# A nanobody against an HPt domain-containing protein

The target is an HPt domain-containing protein from Nitrososphaerota, possibly represented here by a single domain. Its site is a mostly helical surface with adjoining loops.

Target sequence: MSEEFLRVAKKEVSDDISAIGNLLKTCSTDSDVQKTASEIEKHIHKIKGLAPMMGQVEIGEVAALLDTLLKLVVSGRKIDGIYETLCSSFDTMDKKINGLDSDMLSLRSQILQVHKSVLQ

Starting nanobody: QLQLVESGGGLVQAGGSLRLSCTASGFTYAMGWFRQGPGKEREFVASISLSGRKKNYADSVKGRFTISRDNAKNTLYLQMNSLKSEDTAVYYCAAVDRVNSGGYRSESDFDYWGKGTRVTVSS

All structures here are predicted, and every outcome comes from scoring their interfaces, not from measurement.

Initially, nanobody Ser49 and Ser51 hydrogen-bond to target Glu84, nanobody Arg53 forms a salt bridge with target Asp91, and nanobody Phe27 and Tyr29 rest against target Val114. Each step makes substitutions in the running best. Residues belong to the nanobody unless identified as the target's.

## Around target Glu84 and the Asp80 loop

What does Ser51Tyr + Ser101Asp do? The modelled interface improves, and both substitutions are kept. Ser51's hydrogen bonds to target Glu84 give way to a ring that lies against target Glu84, Thr85, Ser88 and Gln110, with a hydrogen bond to Thr85. The pose shifts: Arg53 gains a salt bridge to target Glu84, while Ser49 loses its bond there. Asp101 has no lasting contact, so tyrosine's broader coverage is the likelier cause.

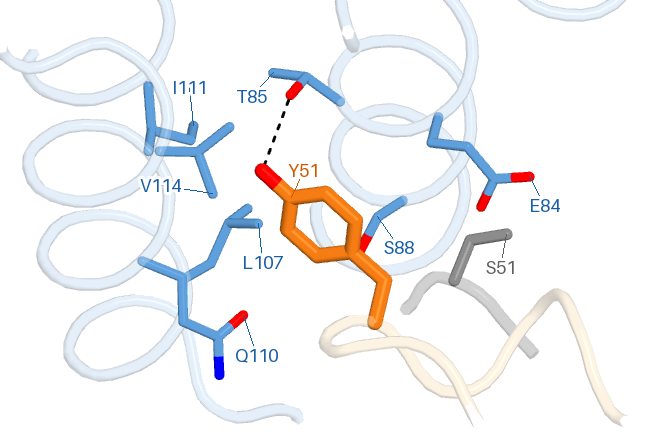
Ser51Tyr, with the old side chain gray, the new one orange, and target residues including Glu84, Thr85 and Ser88 blue. In every panel, a dashed line is a polar contact in that particular model; the text goes by what most predictions agree on, which may be fewer bonds.

How does Tyr51Lys + Arg53Leu fare? It is far inferior by the score, with no reliable pose. The pair removes both the ring and Arg53's salt bridges to target Glu84 and Asp91; either loss could matter.

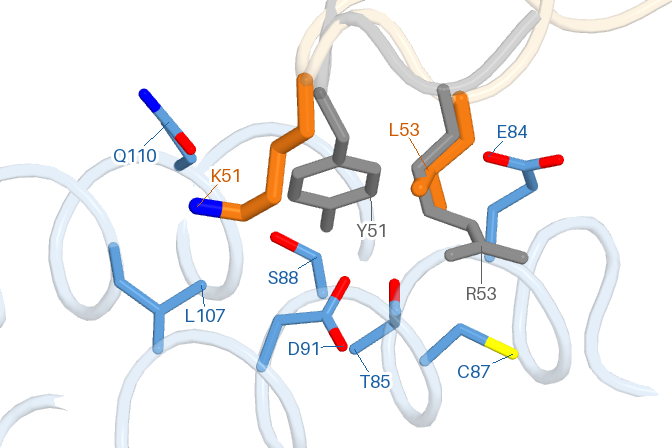
Tyr51Lys + Arg53Leu overlaid on the earlier pose, near target Glu84, Ser88 and Asp91.

What follows from Val99Ala + Asn100Ser? The pair is predicted to be advantageous and joins the running best. The smaller Ala99 still touches target Asp80 but leaves Gly81, and position 100 stays unengaged. Tyr29 and Ser49 gain hydrogen bonds to target Glu84 as Arg53 releases it. Less bulk beside the loop may let these hydroxyls settle into place.

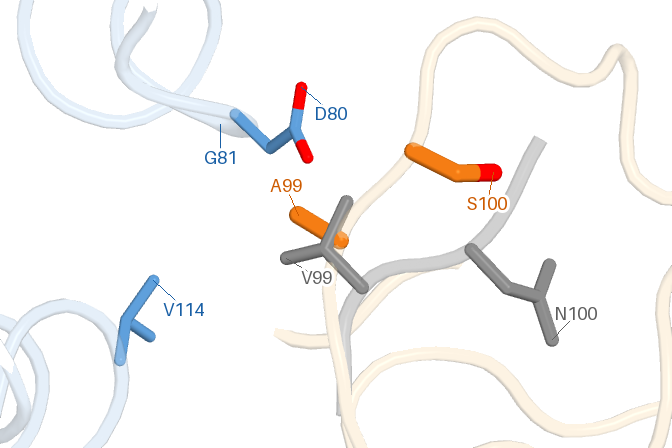
Val99Ala + Asn100Ser with target Asp80, Gly81 and Val114.

What about Tyr51Ser + Asp101Ser? The modelled interface deteriorates sharply. Ser51 hydrogen-bonds to target Glu84 but lacks tyrosine's reach to Thr85, Ser88 and Gln110, while Ser101 only grazes target Asp80. The restored bonds apparently cannot repay the lost packing.

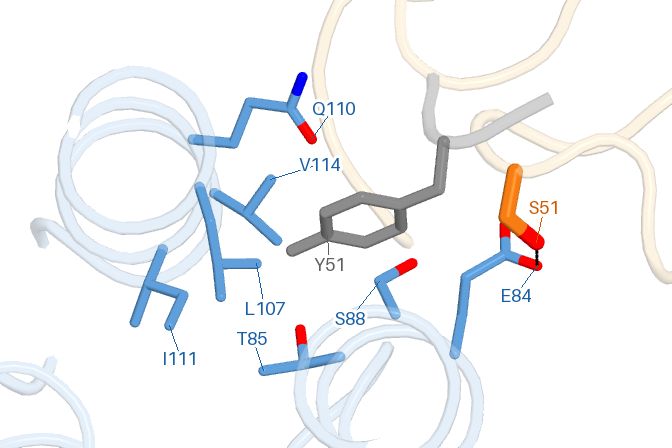
Tyr51Ser beside target Glu84, Thr85 and Ser88.

How does Tyr51Ser + Asp97Asn compare? It is predicted to be very damaging. Position 51 again trades broad packing for bonds to target Glu84, and Tyr29 loses its own bond to that residue. Neither side chain at 97 holds a target contact, which points toward the missing ring.

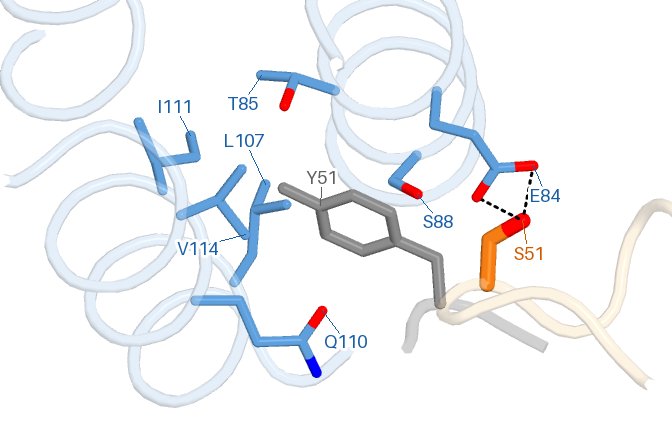
Tyr51Ser with target Glu84, Thr85 and Gln110.

And Tyr51Ser + Ala99Pro? This design is inferior by the score. Ser51 again engages only target Glu84, but Pro99 extends alanine's contact with target Asp80 to Gly81 and Val114. That extra packing may explain why the setback is smaller than in the previous two steps.

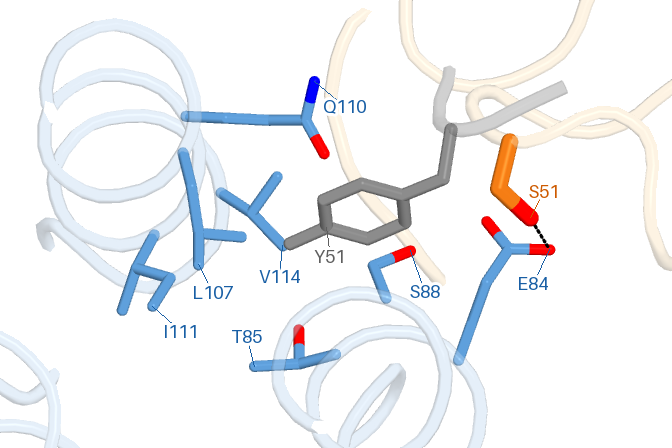
Tyr51Ser near target Glu84, Ser88 and Val114.

Where does Tyr51Ser + Ala99Val lead? It falls far below the running best by the score. The pose shifts and starting contacts return: Ser51 meets target Glu84, Cys87 and Ser88, and Val99 meets target Asp80 and Gly81. The bonds from Tyr51 to target Thr85 and from Tyr29 to target Glu84 disappear, plausibly contributing to the drop.

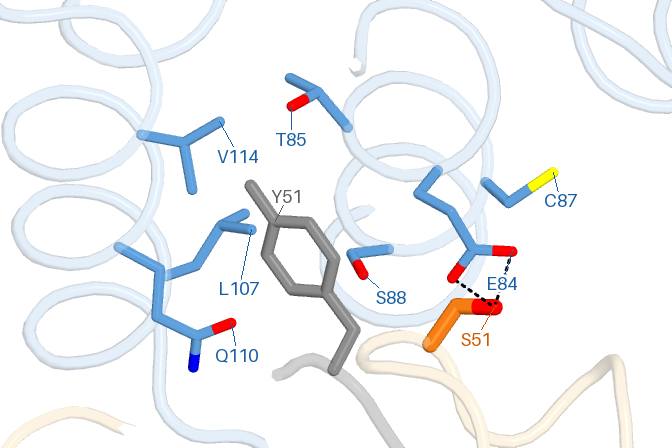
Tyr51Ser among target Glu84, Cys87 and Ser88.

## Between target Glu84 and the Gln110–Val114 helix

What happens with Phe27Pro + Tyr51Arg? The modelled interface deteriorates greatly, and the nanobody cannot be placed with confidence. Phe27's ring against target Gln113 and Val114 goes along with Tyr51's. Proline restricts the backbone and arginine is flexible and charged, so neither is an obvious replacement for a flat aromatic surface.

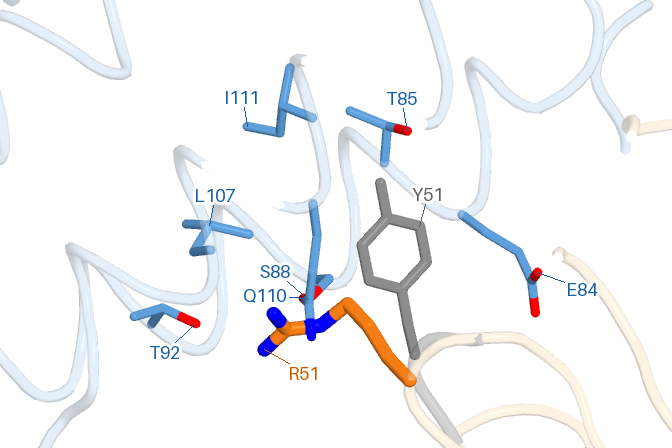
Tyr51Arg overlaid on the earlier pose, near target Glu84, Thr85 and Gln110.

What is the effect of Tyr51Ser + Lys54Arg? It is predicted to be highly damaging. Tyrosine's packing is lost, and Arg54 does not keep Lys54's backbone hydrogen bond to target Glu84, despite retaining the charge. Leu50 also parts from target Gln110, suggesting a loosening across both helices.

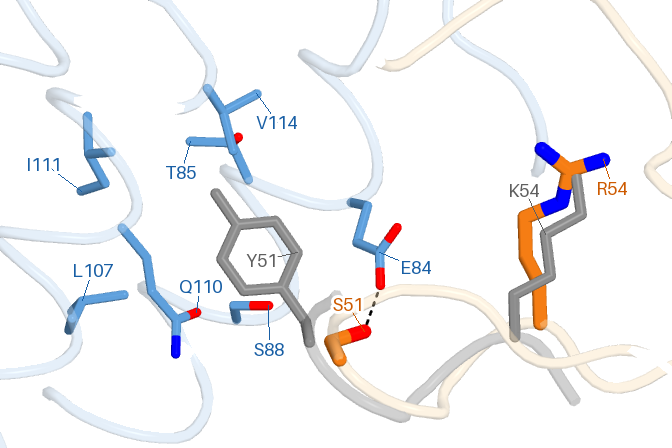
Tyr51Ser + Lys54Arg with target Glu84, Ser88 and Gln110.

How does Phe27Trp + Leu50Tyr perform? By the score it is much inferior, and no dependable pose emerges. Phe27 previously met target Gln113 and Val114, and Leu50 met target Gln110. Enlarging both may crowd this helix, though there are no new contacts to confirm it.

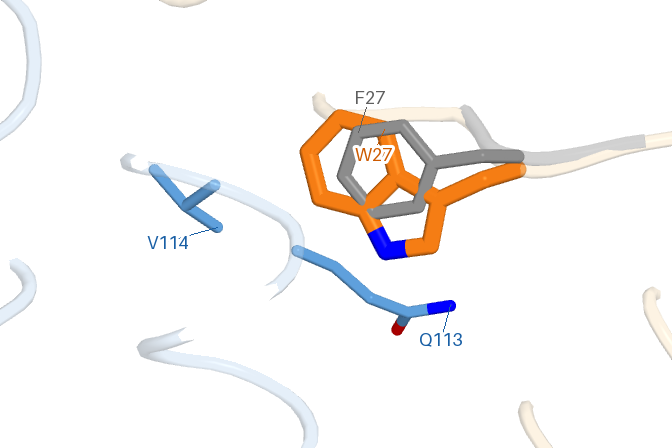
Phe27Trp overlaid on the earlier pose, beside target Gln113 and Val114.

What does Tyr29Ile + Tyr51Asp bring? The modelled interface deteriorates severely, leaving the placement uncertain. Isoleucine cannot supply Tyr29's side-chain hydrogen bond to target Glu84. Aspartate replaces the ring at 51 with a negative charge, which that same glutamate could repel.

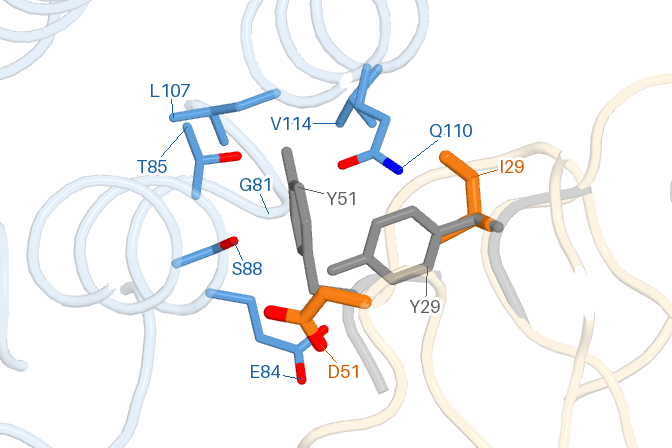
Tyr29Ile + Tyr51Asp overlaid on the earlier pose, with target Glu84, Thr85 and Val114.

What about Tyr29Leu + Arg53Ala? The pair is predicted to be damaging. Leu29 touches target Glu84 and Val114 without tyrosine's hydrogen bond. In a shifted pose, Ala53 meets target Tyr83 and makes a backbone bond to Glu84, but arginine's salt bridge to target Asp91 is gone. Tyr51 also loses its bond to target Thr85. The new contacts seem insufficient to offset these polar losses.

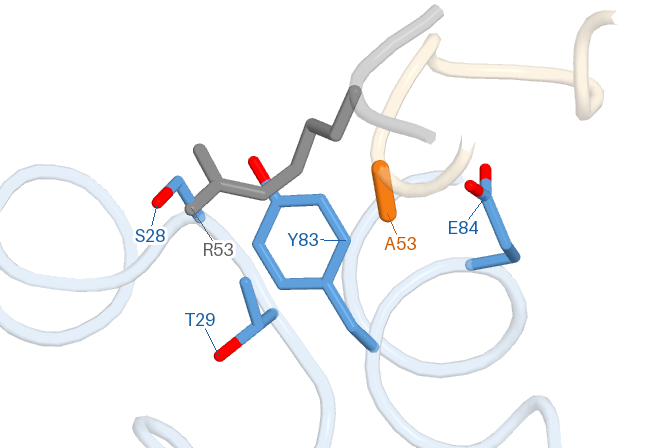
Arg53Ala near target Tyr83 and Glu84, with the old binder overlaid on the new pose.

What comes of Leu50Tyr + Gly102Ser? The design is superior by the score and becomes the running best. Tyr50 keeps leucine's contact with target Gln110 and extends to Val114. Ser102 finds no stable partner, but neighbouring Asp101 now touches target Thr29 and hydrogen-bonds to the backbone of target Asp30, so either substitution may contribute. The earlier setback with Tyr50 therefore probably reflects Trp27 or that combination.

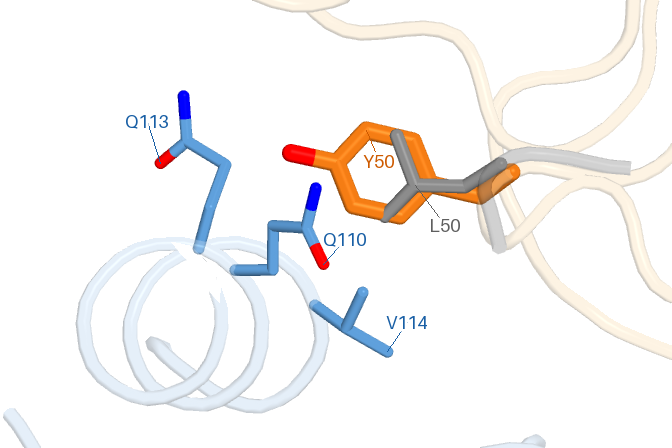
Leu50Tyr beside target Gln110, Gln113 and Val114.

## The target's acidic patch and neighbouring helices

How does Lys54Val + Arg98Tyr turn out? It is predicted to be strongly damaging. Val54 only brushes target Glu84, where Lys54 had rested, and Tyr98 loses arginine's salt bridge to target Asp80 without finding another partner. Removing positive charges beside these acidic residues is a plausible cause.

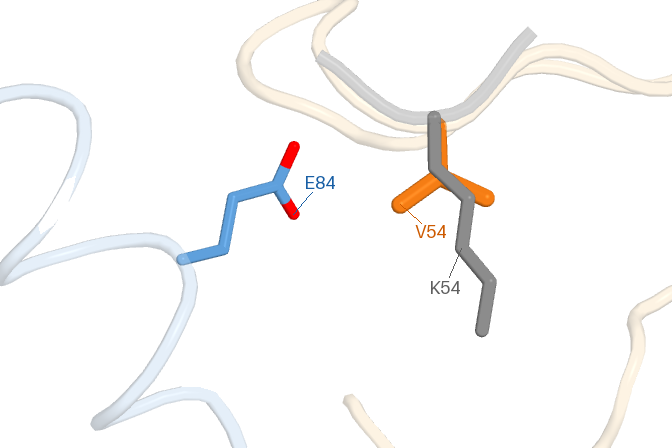
Lys54Val beside target Glu84.

What does Tyr50Ser + Tyr51His do? The modelled interface deteriorates markedly, with no trustworthy pose. Both tyrosines had covered target Gln110 and Val114, with Tyr51 also bonded to target Thr85. Serine and the smaller histidine ring may be unable to span that surface.

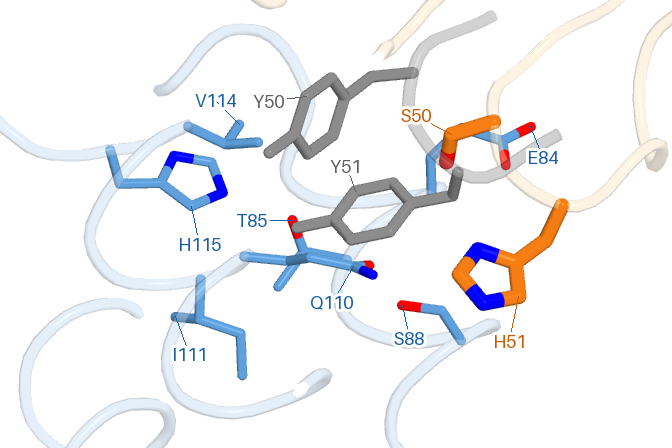
Tyr50Ser + Tyr51His overlaid on the earlier pose, near target Thr85, Gln110 and Val114.

And Tyr29Trp + Arg98Asn? The result is far inferior by the score, and its pose is unresolved. Tryptophan lacks the hydroxyl that Tyr29 offers target Glu84, while short, neutral asparagine cannot reproduce Arg98's salt bridge to target Asp80. Their effects cannot be separated.

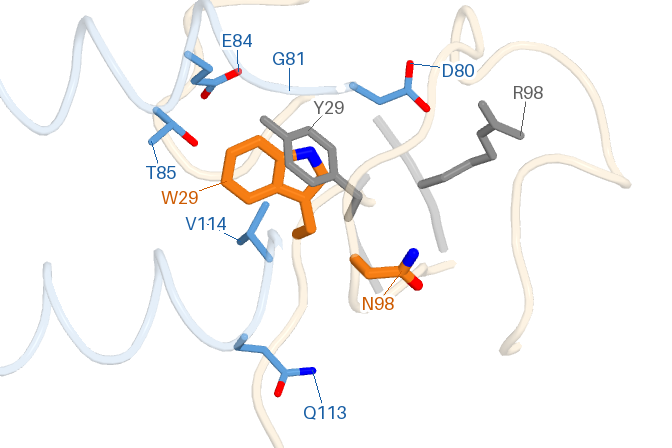
Tyr29Trp + Arg98Asn overlaid on the earlier pose, with target Asp80, Glu84 and Val114.

How does Phe27Tyr + Tyr51Thr compare? It is predicted to be severely damaging, and no convincing arrangement is found. Threonine keeps a hydroxyl at 51 but lacks the ring's reach between helices. Tyr27 adds a polar group where phenylalanine met target Gln113 and Val114, which may also be costly.

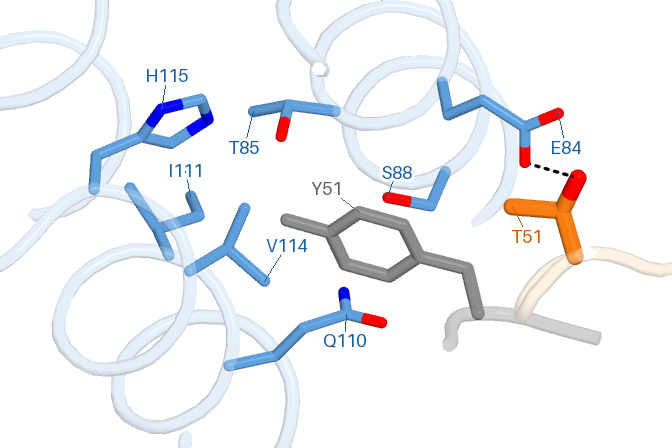
Tyr51Thr overlaid on the earlier pose, near target Glu84, Thr85 and Gln110.

## The whole interface

The overall best carries Leu50Tyr + Ser51Tyr + Val99Ala + Asn100Ser + Ser101Asp + Gly102Ser. It is far superior to the start by the score, with a confidently predicted interface.

Final nanobody: QLQLVESGGGLVQAGGSLRLSCTASGFTYAMGWFRQGPGKEREFVASISYYGRKKNYADSVKGRFTISRDNAKNTLYLQMNSLKSEDTAVYYCAAVDRASDSGYRSESDFDYWGKGTRVTVSS

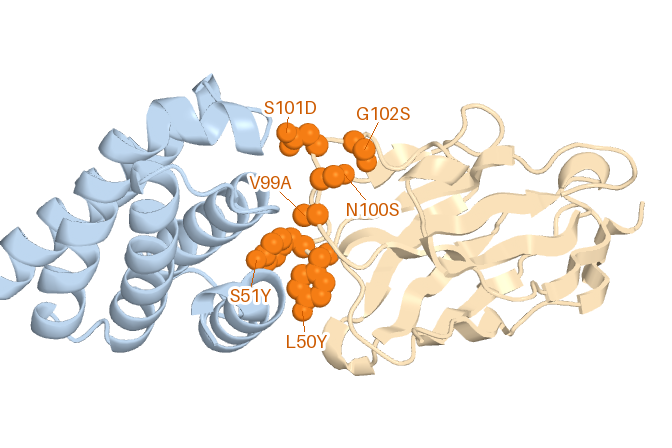
The final complex, with the target pale blue, the nanobody pale orange, and side chains that differ from the start as orange spheres.

The predictions favor aromatic coverage across the helices: Tyr51 reaching from target Thr85 to Gln110, with Phe27 and Tyr50 around target Val114. Every step replacing Tyr51 is inferior, although none changes it alone.

They also favor hydroxyls at Tyr29 and Ser49 for target Glu84, with Lys54 alongside, and arginines at 53 and 98 for target Asp91 and Asp80, respectively. A small Ala99 fits beside target Asp80. Asp101 hydrogen-bonds to target Ser31 and the Asp30 backbone, despite the like charge nearby.

The paired substitutions suggest avoiding small or charged residues at 51, replacements for Phe27 or Tyr29, and loss of the positive charges facing the target's acidic residues.